The binder described here covers a patch of a DUF465 domain-containing protein formed by two helical stretches, one near each end of the target's chain. The surface mixes leucines and isoleucines with charged and polar side chains.

The target sequence: MTEEQQTDLGIKIEELKSEHRALDKELQDIVAGTGTADQLTIKRLKKRKLLLKDTFTNLESKLIPNLLA

The starting design, a helical minibinder of 78 residues: SERRARRIERIIRYFRRFPSDAEVVLRVVDRFSEEQLEVGITALREVRRETKSPDDRRIFRRAIRAMERRLAELRAAQ

Structure prediction before any mutation:
Amino acid sequence: MTEEQQTDLGIKIEELKSEHRALDKELQDIVAGTGTADQLTIKRLKKRKLLLKDTFTNLESKLIPNLLA
Amino acid sequence: SERRARRIERIIRYFRRFPSDAEVVLRVVDRFSEEQLEVGITALREVRRETKSPDDRRIFRRAIRAMERRLAELRAAQ
């Protein structure tokens, strides 16, 4: 993996983390009563949040050992 | 050597831009060789010295400590 490829992957990981933080905040607002959503929407947001976490965690686990190689 | 220095500088450039990714070290530290640990510790110490964010400094410190513990384990097993 080249340095350019490592940087591109780092950018992608950061984008996924940013989206994950935004979803987390949206769900927290619903719990705190400052946001509203129906139960189906809440389930979809939770599913997306879990998928994002799994995706960037998997990418990180591949990237960091390669960076130190 | 110049190759080692270039590796260290590349790692520094990466974590300067993506500091939170150093947290992954805690999950994967057992996969690193002795040389990878030495290079990684050197690079993370350097980037931490220039880092102002308390949260980022804390992440780097935790990663460095995990790598140091692992390096000591590998050296004791020889």
């Amino acid at each position: 993996m080249t340095e350019e490829q490592q940087t591109d992957l780092g950018i992608k990981i950061e984008e996924l983390k940013s989206e994950h933080r935004a979803l987390d905040k949206e769900l927290q607002d619903i719990v705190a009563g400052t946001g509203t959503a129906d139960q189906l929407t809440i389930k979809r947001l939770k599913k997306r949040k879990l998928l994002l976490k799994d995706t960037f965690t998997n990418l990180e686990s591949k990237l960091i050992p390669n960076l130190l190689a | 050597s110049e190759r080692r220095a270039r590796r260290i500088e590349r790692i520094i450039r990466y974590f300067r831009r993506f500091p939170s990714d150093a947290e992954v070290v805690l999950r994967v530290v057992d996969r690193f060789s002795e040389e990878q640990l030495e290079v990684g510790i050197t690079a993370l110490r350097e980037v931490r010295r220039e880092t102002k964010s308390p949260d980022d400094r804390r992440i780097f410190r935790r990663a460095i400590r995990a790598m140091e513990r692992r390096l000591a384990e590998l050296r004791a097993a020889q």

All structures and binding changes below were computed, and none was measured in the lab.

At the start, the binder's Ile11, Tyr14, Phe15, Val24 and Phe32 lay along the target's C-terminal stretch, from Leu63 to Leu68, while its Phe18 reached the N-terminal one. Salt bridges joined binder Arg13, Asp21 and Arg27 to target Glu3, Lys17 and Glu60, respectively. Each mutant was made from, and compared with, the best design so far, called the template.

With D21Y applied, predicted binding to the target was reduced. Asp21, in the binder's second helix, had paired with target Lys17 while sitting near the like charge of target Glu60. The mutant could not be placed reliably on the target, so the cause is uncertain, but tyrosine gave up the charge and may have been too bulky.

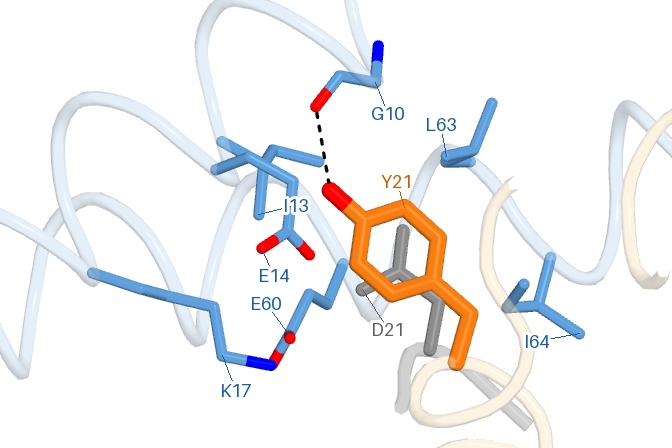
D21Y, with the old side chain in gray, the new one in orange and target residues, including Lys17 and Glu60, in blue. The close-ups each come from a single predicted structure, whose polar contacts are dashed; the text counts only contacts that most of the models share.

R13P was classed as lowering the modelled affinity. It removed the first-helix arginine that bridged to target Glu3, and no dependable binding arrangement emerged. Proline also lacks the backbone NH that a helix uses for hydrogen bonding, so the helix itself may have suffered.

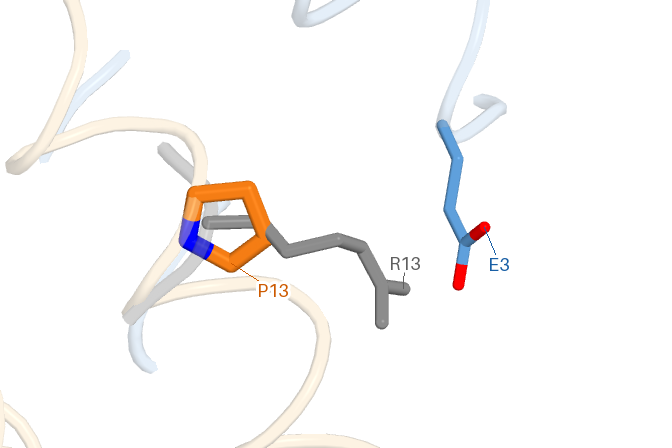
R13P beside target Glu3.

Against the template, R27Y likely tied on predicted binding, and it was not kept. The second helix lost its salt bridge to target Glu60, and the tyrosine found no lasting partner, although binder Asp21 now rested against that glutamate. The bridge apparently added little in this setting.

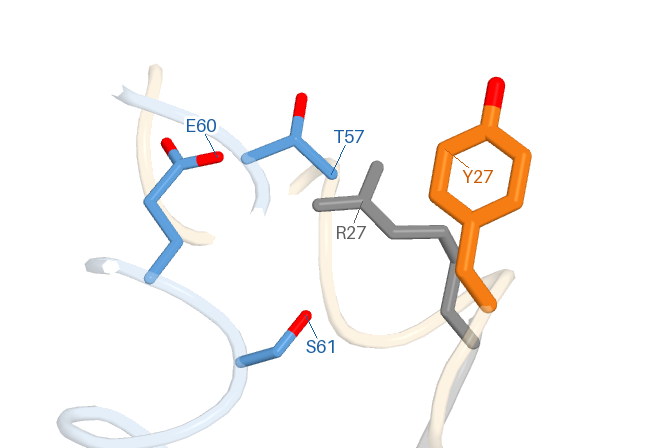
R27Y with target Thr57, Glu60 and Ser61.

Swapping in D21M gave a much stronger predicted binder, which became the template. In place of the salt bridge to target Lys17, methionine nestled against target Ile13, Glu60 and Ile64. Binder Val28 also gained contact with target Ile64 and Pro65, while some first-helix contacts dropped away. A flexible, uncharged chain plausibly relieved the repulsion from Glu60 and fitted a space that tyrosine's rigid ring could not.

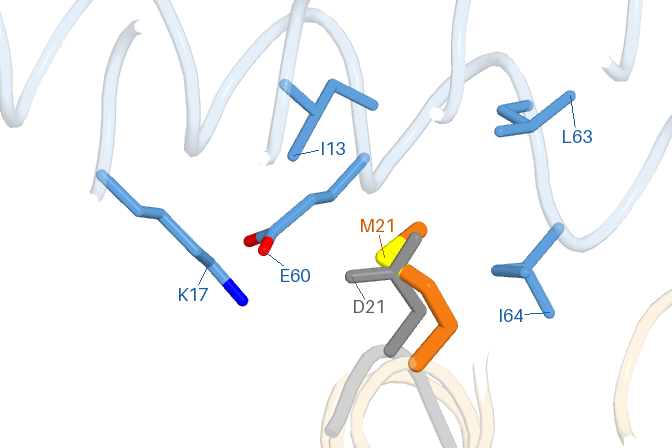
D21M among target Ile13, Lys17, Glu60, Leu63 and Ile64.

The computed effect of F15S+F32Y on binding was strongly unfavorable. Binder Phe15, in the first helix, had leaned on target Ile64 and Leu67, and binder Phe32, in a loop, on target Pro65 and Leu68. Both replacements put hydroxyls at nonpolar contacts, but the mutant gave no trustworthy complex, and the blame cannot be divided between them.

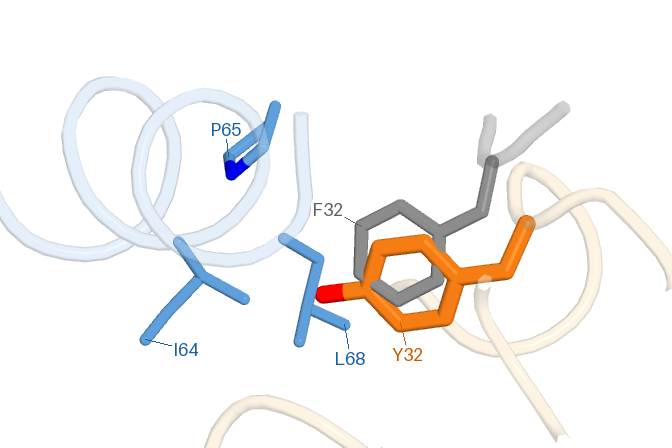
The F32Y mutation of the pair, with target Ile64, Pro65 and Leu68.

For the F18N mutant, predicted affinity declined sharply. From its loop in the binder, Phe18 had lain across target Thr7, Gly10, Ile11 and Glu14, whereas asparagine made no consistent contact. Glycine leaves a shallow hollow on a helix, which a broad ring probably covers far better than a short amide.

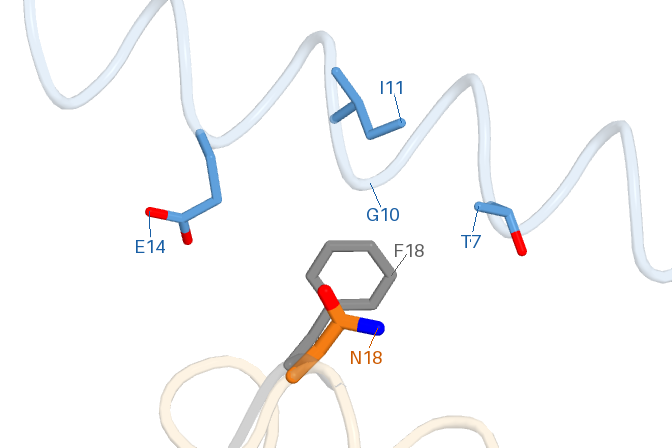
F18N facing target Thr7, Gly10, Ile11 and Glu14.

With F15Y applied, binding was expected to be maintained, and the template stayed as it was. Tyrosine traded packing against target Ile64 and Leu67 for a hydrogen bond to the Leu67 backbone. Binder Val24 and Val25 picked up contact with that leucine as binder Tyr14 lost it, so gains and losses may have cancelled.

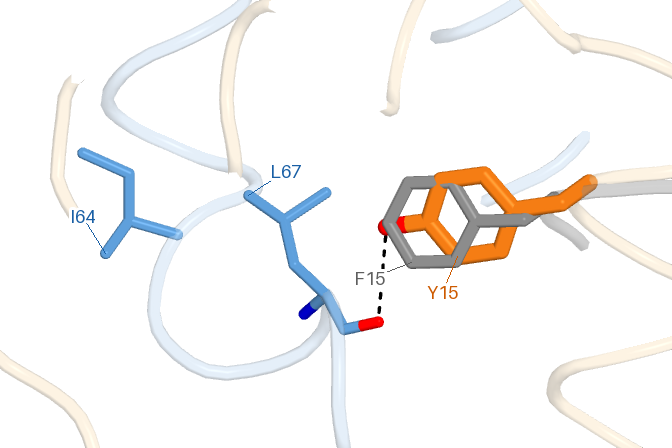
F15Y next to target Ile64 and Leu67.

F18D came out as strongly affinity-lowering in the prediction. The binder's ring over target Gly10 and Ile11 was gone, and the modelling settled on no clear way of docking. Aspartate offers little nonpolar surface, and its charge may also have been unwelcome near target Glu14.

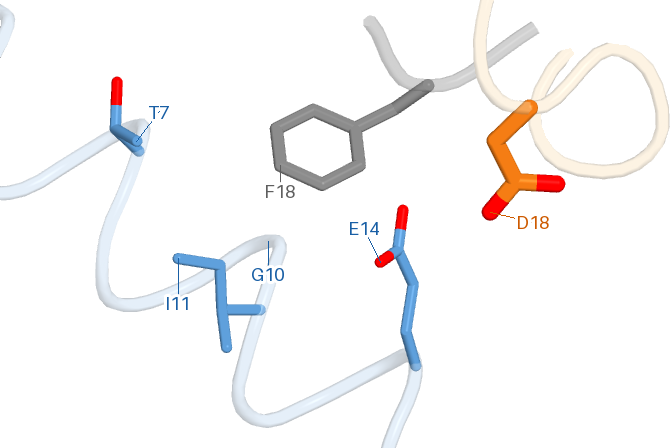
F18D with target Thr7, Gly10, Ile11 and Glu14.

Set against the template, V25I was a likely draw in modelled binding and was left behind. Valine and isoleucine alike only grazed target Ile64 from the binder's second helix, so the extra carbon presumably had little to act on.

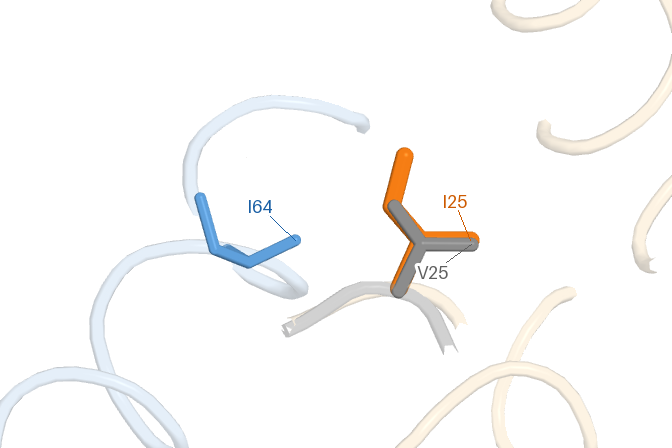
V25I near target Ile64.

Putting in V24A made for a stronger binder by prediction, and this mutant became the template. The second-helix valine had touched target Glu60 and Ile64, while alanine kept only Glu60. Some neighboring packing was lost too, but hydrogen bonds appeared from binder Tyr14 to the target backbone at Gln6 and Gly10, and from binder Ser20 to target Glu14. The smaller side chain may have let the binder seat itself differently.

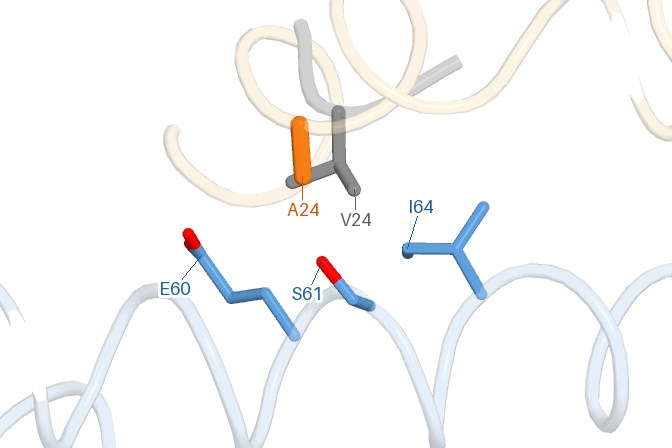
V24A opposite target Glu60, Ser61 and Ile64.

The predicted effect of F18A on binding was heavily unfavorable. Alanine held on to none of the ring's contacts with target Gly10, Ile11 and Glu14, and binder Tyr14 lost its new hydrogen bonds. Since alanine is nonpolar, this suggests that losing the ring was costly even without adding polarity.

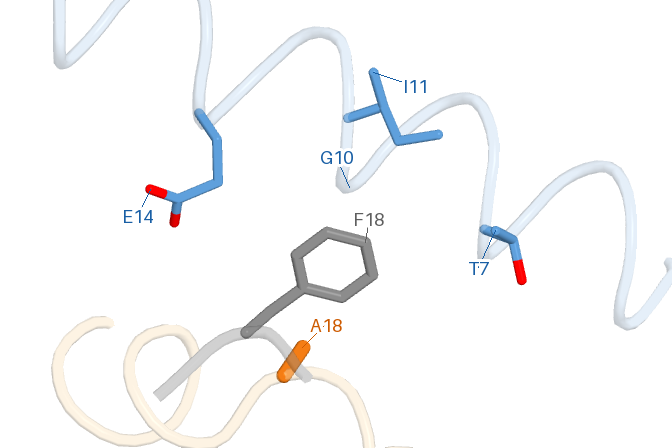
F18A beside target Thr7, Gly10, Ile11 and Glu14.

For the R31Q+I59A mutant, computed affinity improved, and both mutations entered the template. In the binder's second helix, Arg31 had just brushed target Ser61, and glutamine did no more with target Pro65. Position 59, in the fourth helix, had no persistent target contact before or after. Binder Gln36 gained a hydrogen bond to the backbone of target Leu68, and binder Phe15 eased off target Leu67. These shifts do not clearly explain the gain, and neither mutation can be credited alone.

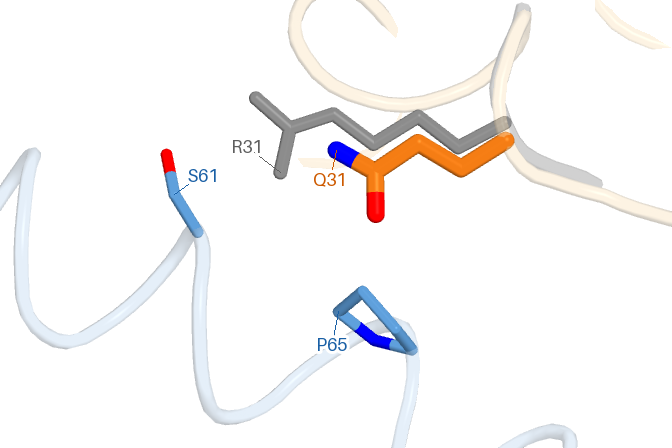
The R31Q mutation of the pair, with target Ser61 and Pro65.

With F18S in place, modelled binding was greatly reduced. Serine did form a hydrogen bond to target Glu14, but it abandoned the ring's packing on target Thr7, Gly10 and Ile11, and binder Tyr14 and Ser20 lost hydrogen bonds of their own. A polar link seemed a poor substitute for covering this surface.

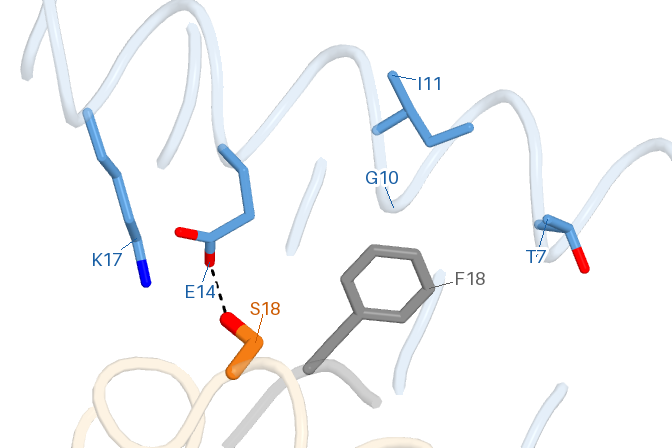
F18S with target Thr7, Gly10, Ile11, Glu14 and Lys17.

F15G was rated as severely lowering the predicted affinity. Binder Phe15 had only skimmed target Ile64 and Leu67 in this template, yet glycine lost even that, and the binder docked differently. The ring may help hold the binder's own helices in position, and flexible glycine tends to destabilize a helix.

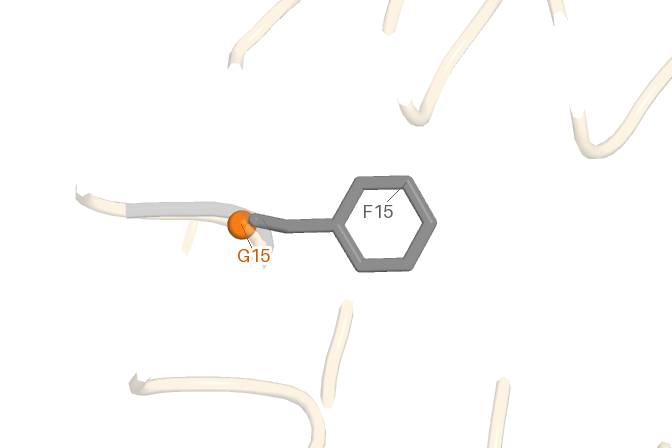
F15G, with the old binder laid onto the new pose and no target residue close enough to draw.

Against the template, Y14F likely won on predicted binding, and it was carried forward. Without its hydroxyl, this first-helix ring gave up its hydrogen bonds to target Gln6 and Gly10, kept target Leu63 and Leu67, and added target Ile64. Binder Ile11 and Phe15 also regained contact with Leu67. The ring was apparently better used within this hydrophobic cluster than tethered to the target's backbone.

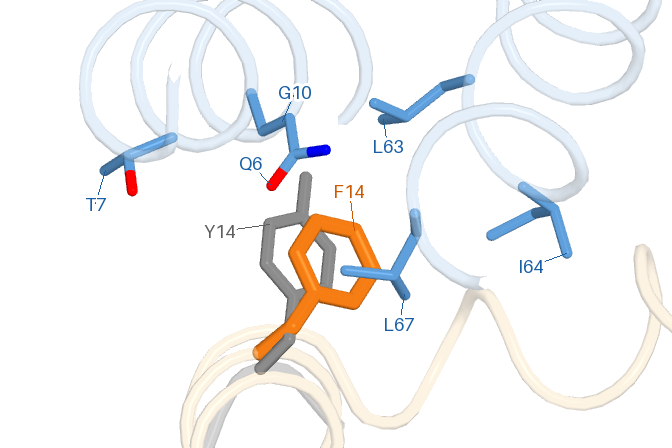
Y14F among target Gln6, Gly10, Leu63, Ile64 and Leu67.

Swapping in F14W left a weaker predicted binder, so phenylalanine stayed. Tryptophan retained target Leu63 and Leu67 and spread onto target Gln6, Thr7 and Gly10, but no longer met Ile64. Meanwhile, binder Ile11 lost target Leu67 and binder Phe18 lost target Thr7, suggesting that the larger ring displaced its neighbors.

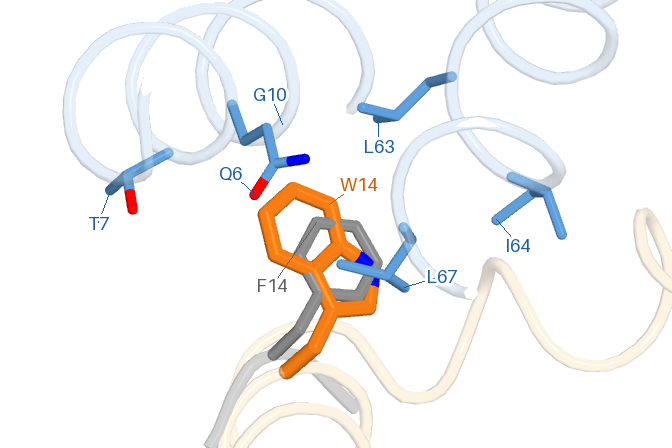
F14W surrounded by target Gln6, Thr7, Gly10, Leu63, Ile64 and Leu67.

The best design of the series carried Y14F+D21M+V24A+R31Q+I59A. Its interface was modelled with confidence, and its predicted binding was far better than that of the start.

Its sequence: SERRARRIERIIRFFRRFPSMAEAVLRVVDQFSEEQLEVGITALREVRRETKSPDDRRAFRRAIRAMERRLAELRAAQ

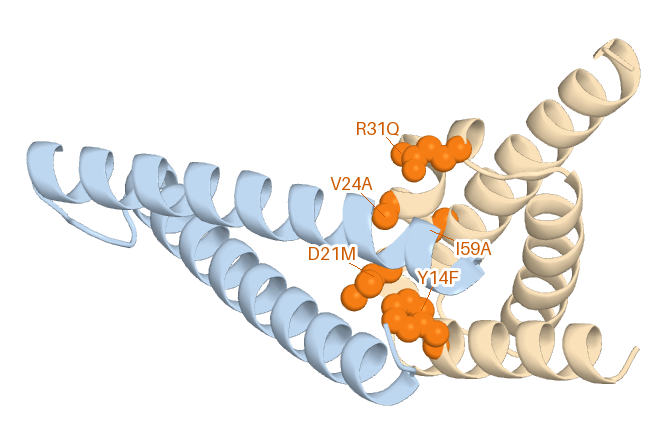
The whole final complex, with the target in pale blue, the binder in pale orange and side chains that differ from the start as orange spheres.

For this target, the predictions favor a well-fitted hydrophobic center. At binder position 18, they favor phenylalanine lying over target Gly10 and Ile11, and every smaller replacement tried fared far worse. Position 21 suits a flexible nonpolar chain such as methionine, reaching target Ile13 without bringing a negative charge to target Glu60. Position 14 prefers phenylalanine to tyrosine or tryptophan against target Leu63, Ile64 and Leu67. Position 15 appears to need a ring, either phenylalanine or tyrosine, while position 24 does better with alanine than valine.

Binder positions 25 and 27 tolerated the replacements tried, and Gln31 and Ala59 are supported only as a pair. The predictions argue against proline at position 13 in the first helix, aspartate or tyrosine at 21, and above all the loss of the ring at 15 or 18.